The surface this antibody Fv covers runs from a helix and its neighbouring loop, across a hydrophobic patch, to a set of strands and polar turns. It belongs to a WYL domain-containing protein from Phycisphaerae. All structures and binding outcomes here come from prediction, and none has been measured.

Target: MVVADIRERLSREPFEAFRIRGSSGETYDITSPFLVALMKSKVFIAYANSDRWAELSYLHIASLESAGHGHSLRASRGKRRK

Starting design: VH: QVQLQESGPGLVKPSETLSLTCTVSGGSINDKIHYWTWIRQSPGKGLEWIGHIFADESTLYNPSLKSRLTISIDTSKTQFSLKLSSVTAADTAIYYCVRVRLGKQEDIWGQGTMVTVSS VL: DIQMTQSPSSLSASVGDRVTITCQASQDIGNFLNWYQQKPGKAPKLLIYDATNLQTGVPSRFSGSGSGTDFTFTISSLQPEDIATYFCQHYSYYGRAFGGGTKVEIK

Residues are numbered sequentially along each chain, without an antibody numbering scheme.

Problem: How is predicted binding affected by light-chain Gln27Asn?

Solution: It isn't, really. This CDR-L1 glutamine only grazes target Glu13, and the shorter asparagine falls out of reach, so little is lost. Gln27 stays.

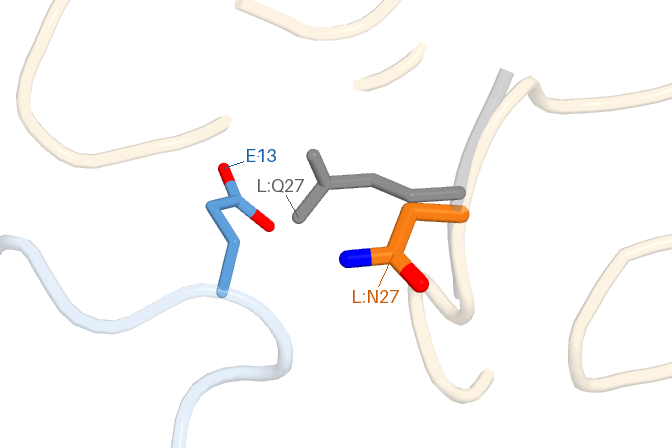
Light-chain Gln27Asn near target Glu13, with old side chains gray, new ones orange and target residues blue. Here and below, any dashes link polar atoms that lie close in one sampled model; the text counts only contacts that most of the models share.

Problem: Where does a variant with heavy-chain Lys32Ile and Gln105Phe plus light-chain Tyr93Glu land relative to the running best?

Solution: Far below it, in the prediction. Lys32 had a salt bridge to target Glu55, Gln105 lay against target Phe34, and Tyr93 covered target Leu10 and Leu38. The variant cannot be placed reliably. A charge beside those leucines may be costly, but no replacement is isolated, and all are dropped.

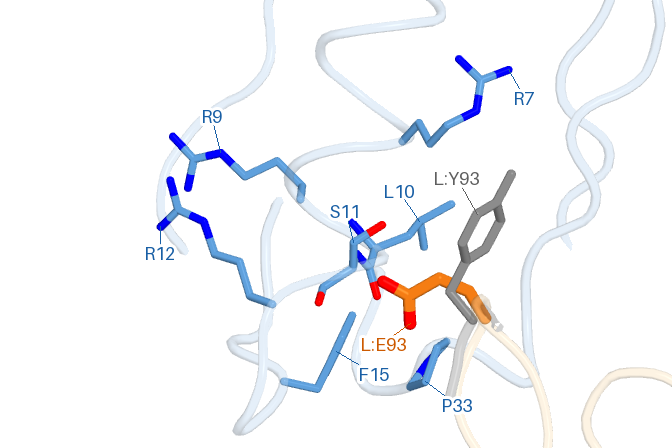
Light-chain Tyr93Glu overlaid on the earlier pose, near target Arg7, Leu10, Ser11 and Pro33.

Problem: Do heavy-chain Gln105Phe and light-chain Tyr94Asp and Gly95Tyr make a weaker or stronger partner for the target?

Solution: Stronger, the model suggests. Phe105 in CDR-H3 gives target Phe34 an aromatic neighbour. In CDR-L3, Asp94 hydrogen-bonds to target Ser11, where tyrosine simply rested, while position 95 stays off the target.

Light-chain Tyr93 also gains a hydrogen bond to the backbone of target Leu38, and heavy-chain Tyr35 loses its bond to that of target Val36. The credit cannot be divided, and all three replacements enter the running best.

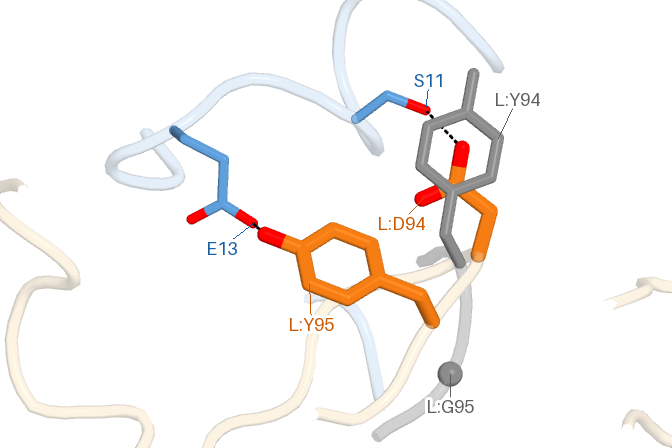
Light-chain Tyr94Asp and Gly95Tyr with target Ser11 and Glu13.

Problem: What do heavy-chain Arg101Ile and light-chain Ile29Arg and Asp94Leu do to predicted binding?

Solution: They weaken it greatly. Ile101 gives up arginine's salt bridge to target Asp51 and hydrogen bond to the backbone of target Ser50. Leu94 touches target Ser11 but cannot hydrogen-bond to it. Arg29 gains a salt bridge to target Glu13, yet light-chain Ile2 and Asp28 lose their hold on that loop. The losses seem to outweigh the new bridge, and the set is discarded.

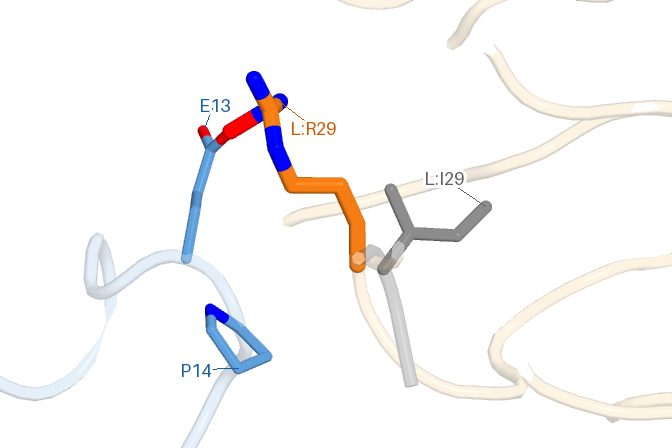
Light-chain Ile29Arg beside target Glu13 and Pro14.

Problem: Where does light-chain Phe32Tyr land against the running best?

Solution: On par, as computed. Either CDR-L1 ring sits against target Phe15, Ser32 and Pro33. The hydroxyl adds a hydrogen bond to the backbone of target Thr31, perhaps only replacing one to water. Phe32 stays.

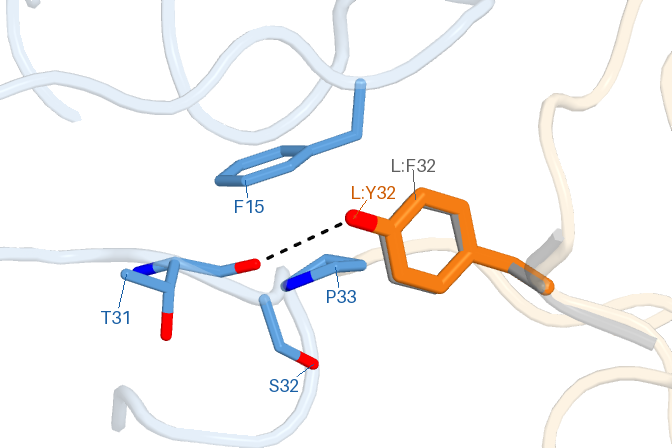
Light-chain Phe32Tyr among target Phe15, Thr31, Ser32 and Pro33.

Problem: Is the heavy-chain Tyr35Phe variant a weaker or stronger partner?

Solution: Stronger, by prediction. This CDR-H1 tyrosine has already lost its bond to the target and only brushes target Phe34. Phenylalanine settles against that ring, plausibly because there is no longer a hydroxyl to accommodate. Light-chain Asp94 also gains a salt bridge to target Arg7. This becomes the running best.

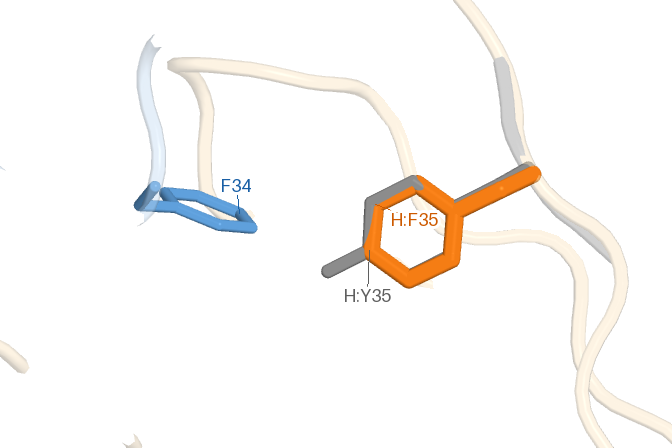
Heavy-chain Tyr35Phe next to target Phe34.

Problem: How does heavy-chain Ser58Thr affect modelled binding?

Solution: Hardly at all. Both side chains skim target Leu38, Met39 and Lys40 from CDR-H2, so the extra methyl finds little to do. Ser58 stays.

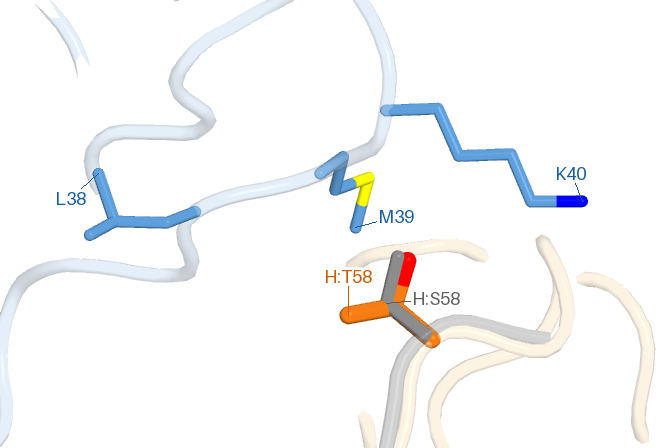
Heavy-chain Ser58Thr near target Leu38, Met39 and Lys40.

Problem: Where do heavy-chain Lys32Asn and Leu60Ile plus light-chain Phe32His leave the design?

Solution: Level with the running best, in the model. Asn32 still meets target Met39 and Phe44. It trades the salt bridge to target Glu55 for a hydrogen bond and removes a positive charge near target Lys42. Position 60 remains marginal at target Arg7, and His32 keeps only target Pro33. Gains and losses may cancel, and none of the replacements is kept.

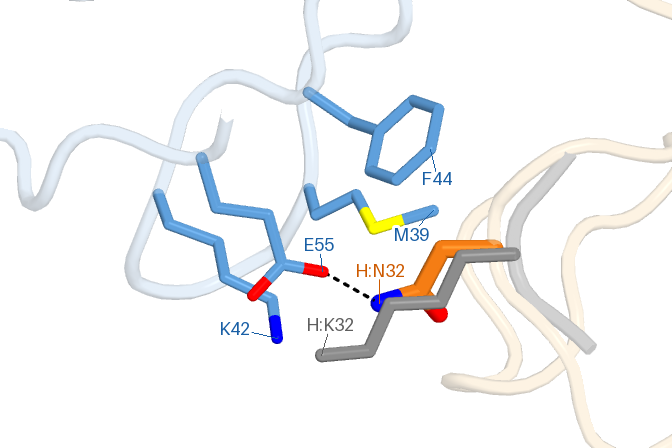
Heavy-chain Lys32Asn with target Met39, Lys42, Phe44 and Glu55.

Problem: Does heavy-chain Ala55Ser make a weaker or stronger partner?

Solution: Neither, the prediction says. This CDR-H2 position makes no lasting contact with the target as alanine or serine. Ala55 stays.

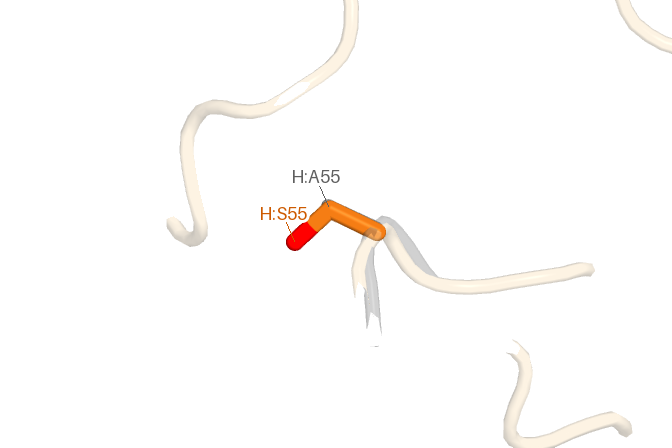
Heavy-chain Ala55Ser, with no target residue close enough to draw.

Problem: How is predicted binding affected by heavy-chain Phe54Tyr?

Solution: Very negatively. Phe54 in CDR-H2 rests on target Ala37, whereas tyrosine finds no stable contact and the whole pose shifts. This small nonpolar spot probably lacks room or a partner for the hydroxyl. Phe54 stays.

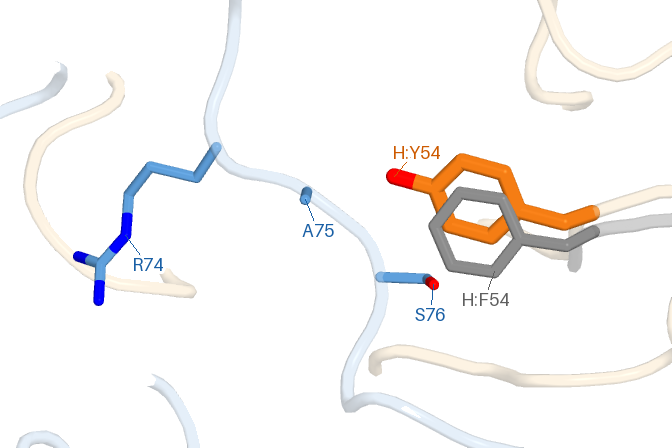
Heavy-chain Phe54Tyr, with the old binder overlaid on the new pose, near target Arg74, Ala75 and Ser76.

Problem: Where does light-chain Gly30Asn fall relative to the running best?

Solution: About level, as modelled. Glycine just reaches target Pro14. Asparagine hydrogen-bonds to the backbone of target Phe15, and light-chain Gln27 to that of target Glu13. Such bonds at the rim may gain little over water. Gly30 stays.

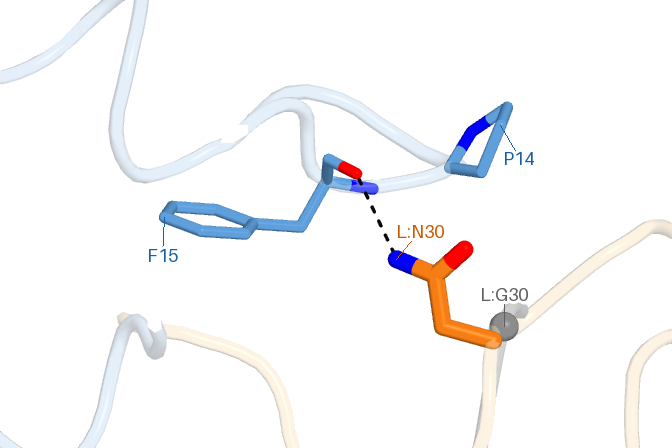
Light-chain Gly30Asn beside target Pro14 and Phe15.

Problem: Is light-chain Asn31Lys a weaker or stronger partner?

Solution: Apparently neither, going by the model. Neither side chain engages the target from this part of CDR-L1, leaving the new charge without a partner there. Asn31 stays.

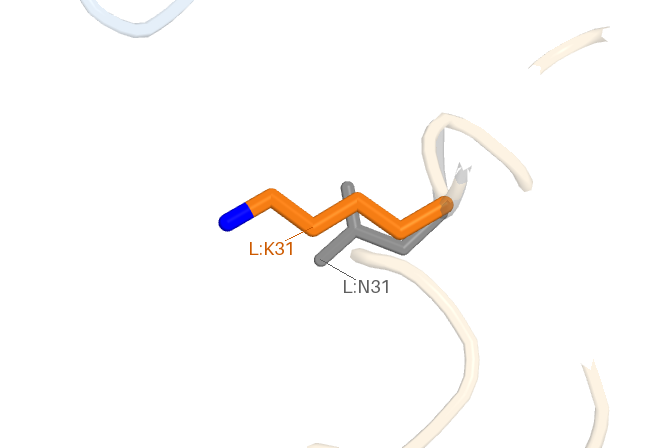
Light-chain Asn31Lys, with no target residue within drawing range.

Problem: How does light-chain Tyr91Trp affect computed binding?

Solution: Negatively. Both rings lie against target Pro33 and Phe34, but with tryptophan in CDR-L3, heavy-chain Phe35 loses touch with target Phe34. The larger ring likely disturbs a space the two chains share. Tyr91 stays.

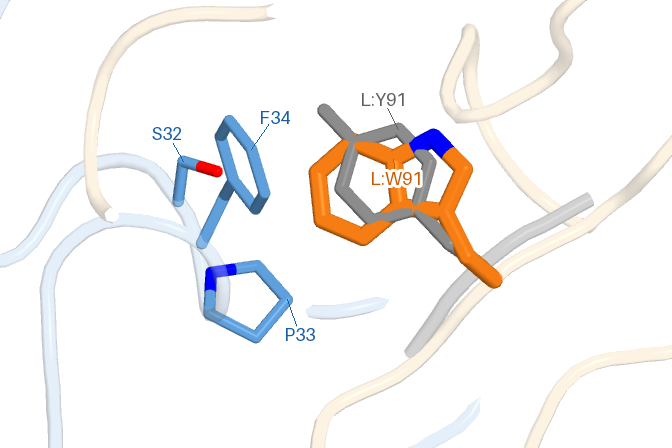
Light-chain Tyr91Trp with target Ser32, Pro33 and Phe34.

Problem: Where does heavy-chain Val100Tyr with light-chain Asp94Tyr and Tyr95Asn land?

Solution: On par with the running best, by prediction. Tyr100 loses valine's contact with target Phe34. Tyr94 exchanges aspartate's bonds to target Arg7 and Ser11 for packing against target Leu10 and Ser11, while position 95 remains uninvolved. Light-chain Tyr93 picks up target Val36. The new packing may offset the losses, and the step is not kept.

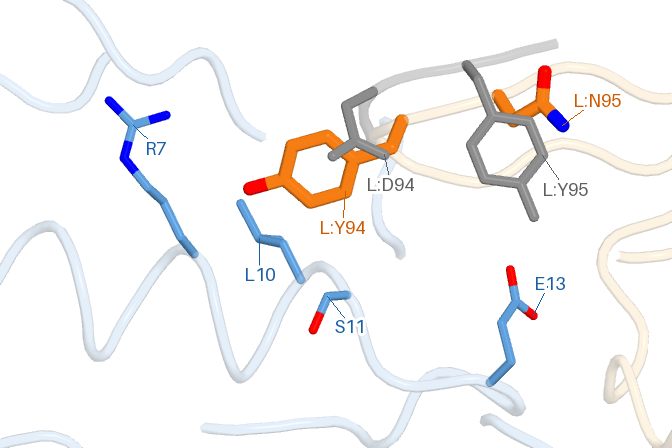
Light-chain Asp94Tyr and Tyr95Asn near target Arg7, Leu10, Ser11 and Glu13.

Problem: Does heavy-chain Lys32Leu make a weaker or stronger partner?

Solution: Neither, as computed. Leucine keeps the CDR-H1 contacts with target Met39 and Phe44, shedding both the attraction to target Glu55 and the repulsion from target Lys42. Together with the asparagine variant, this suggests the charge is dispensable. Lys32 stays.

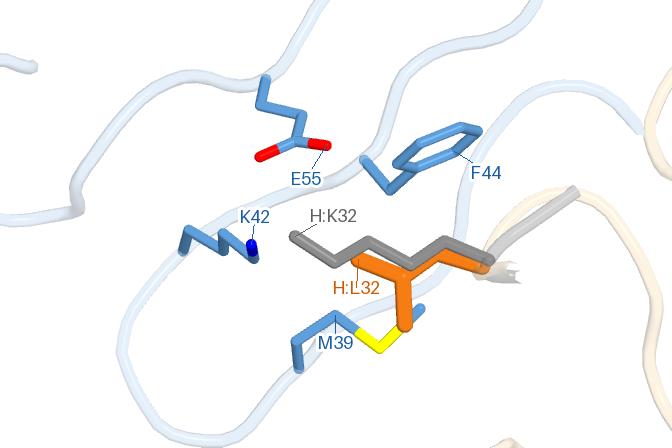
Heavy-chain Lys32Leu among target Met39, Lys42, Phe44 and Glu55.

Problem: What does heavy-chain Asp56Tyr do to predicted binding?

Solution: Very little. Aspartate touches target Met39 and hydrogen-bonds to target Lys40, and tyrosine does neither. Heavy-chain Phe35, Phe54 and Ala55 gain contacts with target Ala37, Phe44 and Met39 respectively, while heavy-chain Lys32 and Ile33 lose some of theirs. The reshuffle seems to balance out, and Asp56 stays.

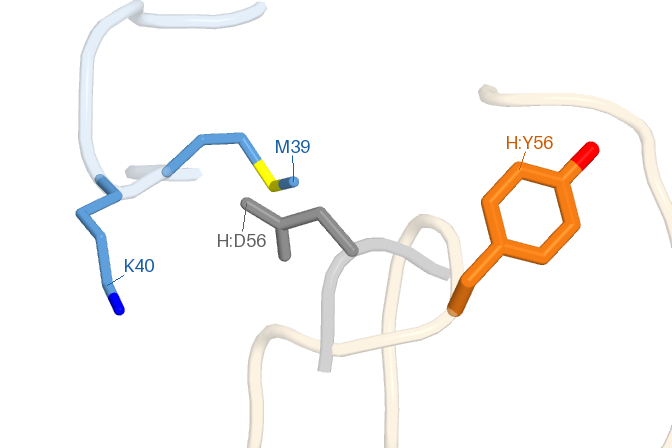
Heavy-chain Asp56Tyr beside target Met39 and Lys40.

Problem: Where do heavy-chain Arg101Asn and light-chain Gly30Glu and Tyr91Asn place the design?

Solution: Far below the running best, the model predicts, with no dependable pose. The step removes the arginine paired with target Asp51 and the ring against target Pro33 and Phe34, and adds a charge near target Pro14. Any of these could matter, and all are dropped.

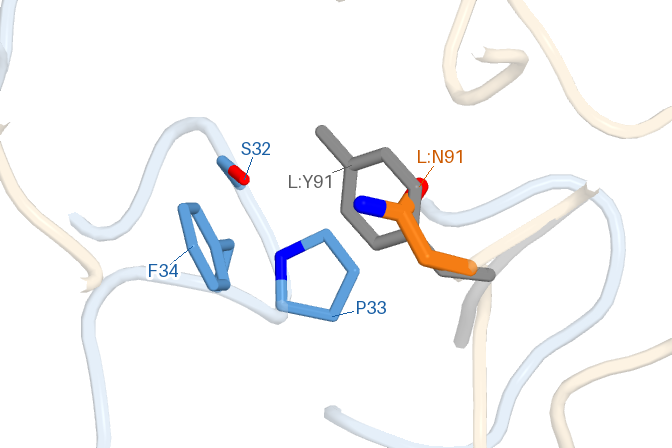
Light-chain Tyr91Asn overlaid on the earlier pose, with target Ser32, Pro33 and Phe34.

Problem: Is light-chain Ser92Tyr a weaker or stronger partner?

Solution: Much weaker, by prediction. Serine lightly touches target Glu13 and Pro33. Tyrosine presses against that glutamate, and light-chain Asp94 loses its bonds to target Arg7 and Ser11. Since another variant tolerates losing those bonds, the bulky ring may also be upsetting the fit of CDR-L3. Ser92 stays.

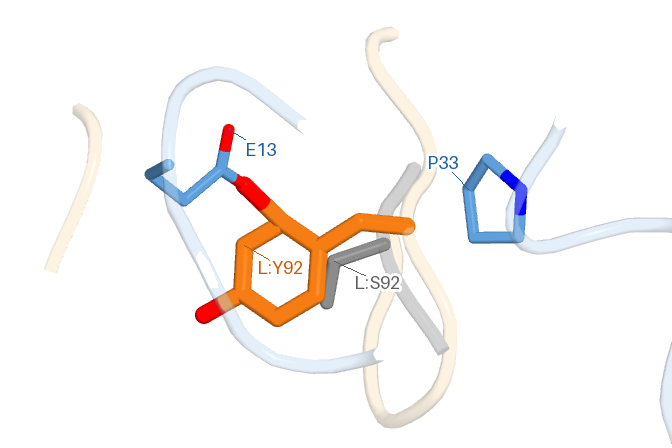
Light-chain Ser92Tyr near target Glu13 and Pro33.

The best design overall carries heavy-chain Tyr35Phe and Gln105Phe with light-chain Tyr94Asp and Gly95Tyr. Its modelled interface is confident, and its predicted binding is far better than the starting design's.

Final design: VH: QVQLQESGPGLVKPSETLSLTCTVSGGSINDKIHFWTWIRQSPGKGLEWIGHIFADESTLYNPSLKSRLTISIDTSKTQFSLKLSSVTAADTAIYYCVRVRLGKFEDIWGQGTMVTVSS VL: DIQMTQSPSSLSASVGDRVTITCQASQDIGNFLNWYQQKPGKAPKLLIYDATNLQTGVPSRFSGSGSGTDFTFTISSLQPEDIATYFCQHYSYDYRAFGGGTKVEIK

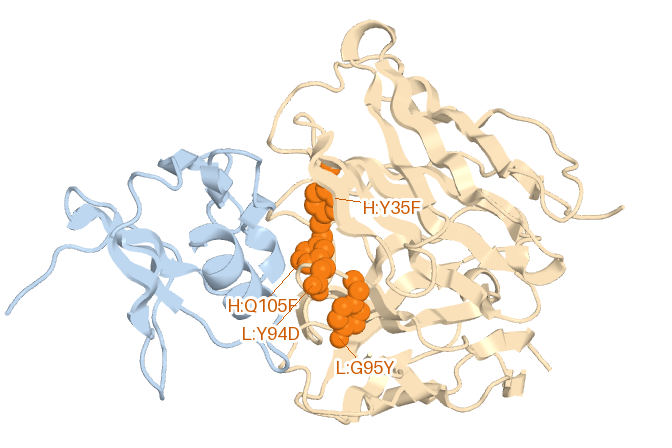
The final complex, with the target pale blue, the binder pale orange and side chains that differ from the start as orange spheres.

The predictions favor a snug, largely aromatic cluster around target Phe34, built from heavy-chain Phe35, Val100 and Phe105 and light-chain Tyr91. Beside it, they favor heavy-chain Phe54 on target Ala37, light-chain Tyr93 over target Leu10 and Leu38, and a ring at light-chain 32 against target Pro33. Heavy-chain Ile33 and Leu102 cover target Phe44, and heavy-chain 32 seems to need packing more than charge.

Around this core, heavy-chain Arg101 and Lys104 pair with target Asp51, and Gly103 between them makes backbone hydrogen bonds. Both variants lacking Arg101 fare much worse, though each carries other replacements. Light-chain Asp94 suits target Arg7 and Ser11, and tyrosine is tolerated there in combination.

The predictions argue against a hydroxyl on the ring at heavy-chain 54, tryptophan at light-chain 91 and bulk at light-chain 92, and they give little reward for extra hydrogen bonds at the rim.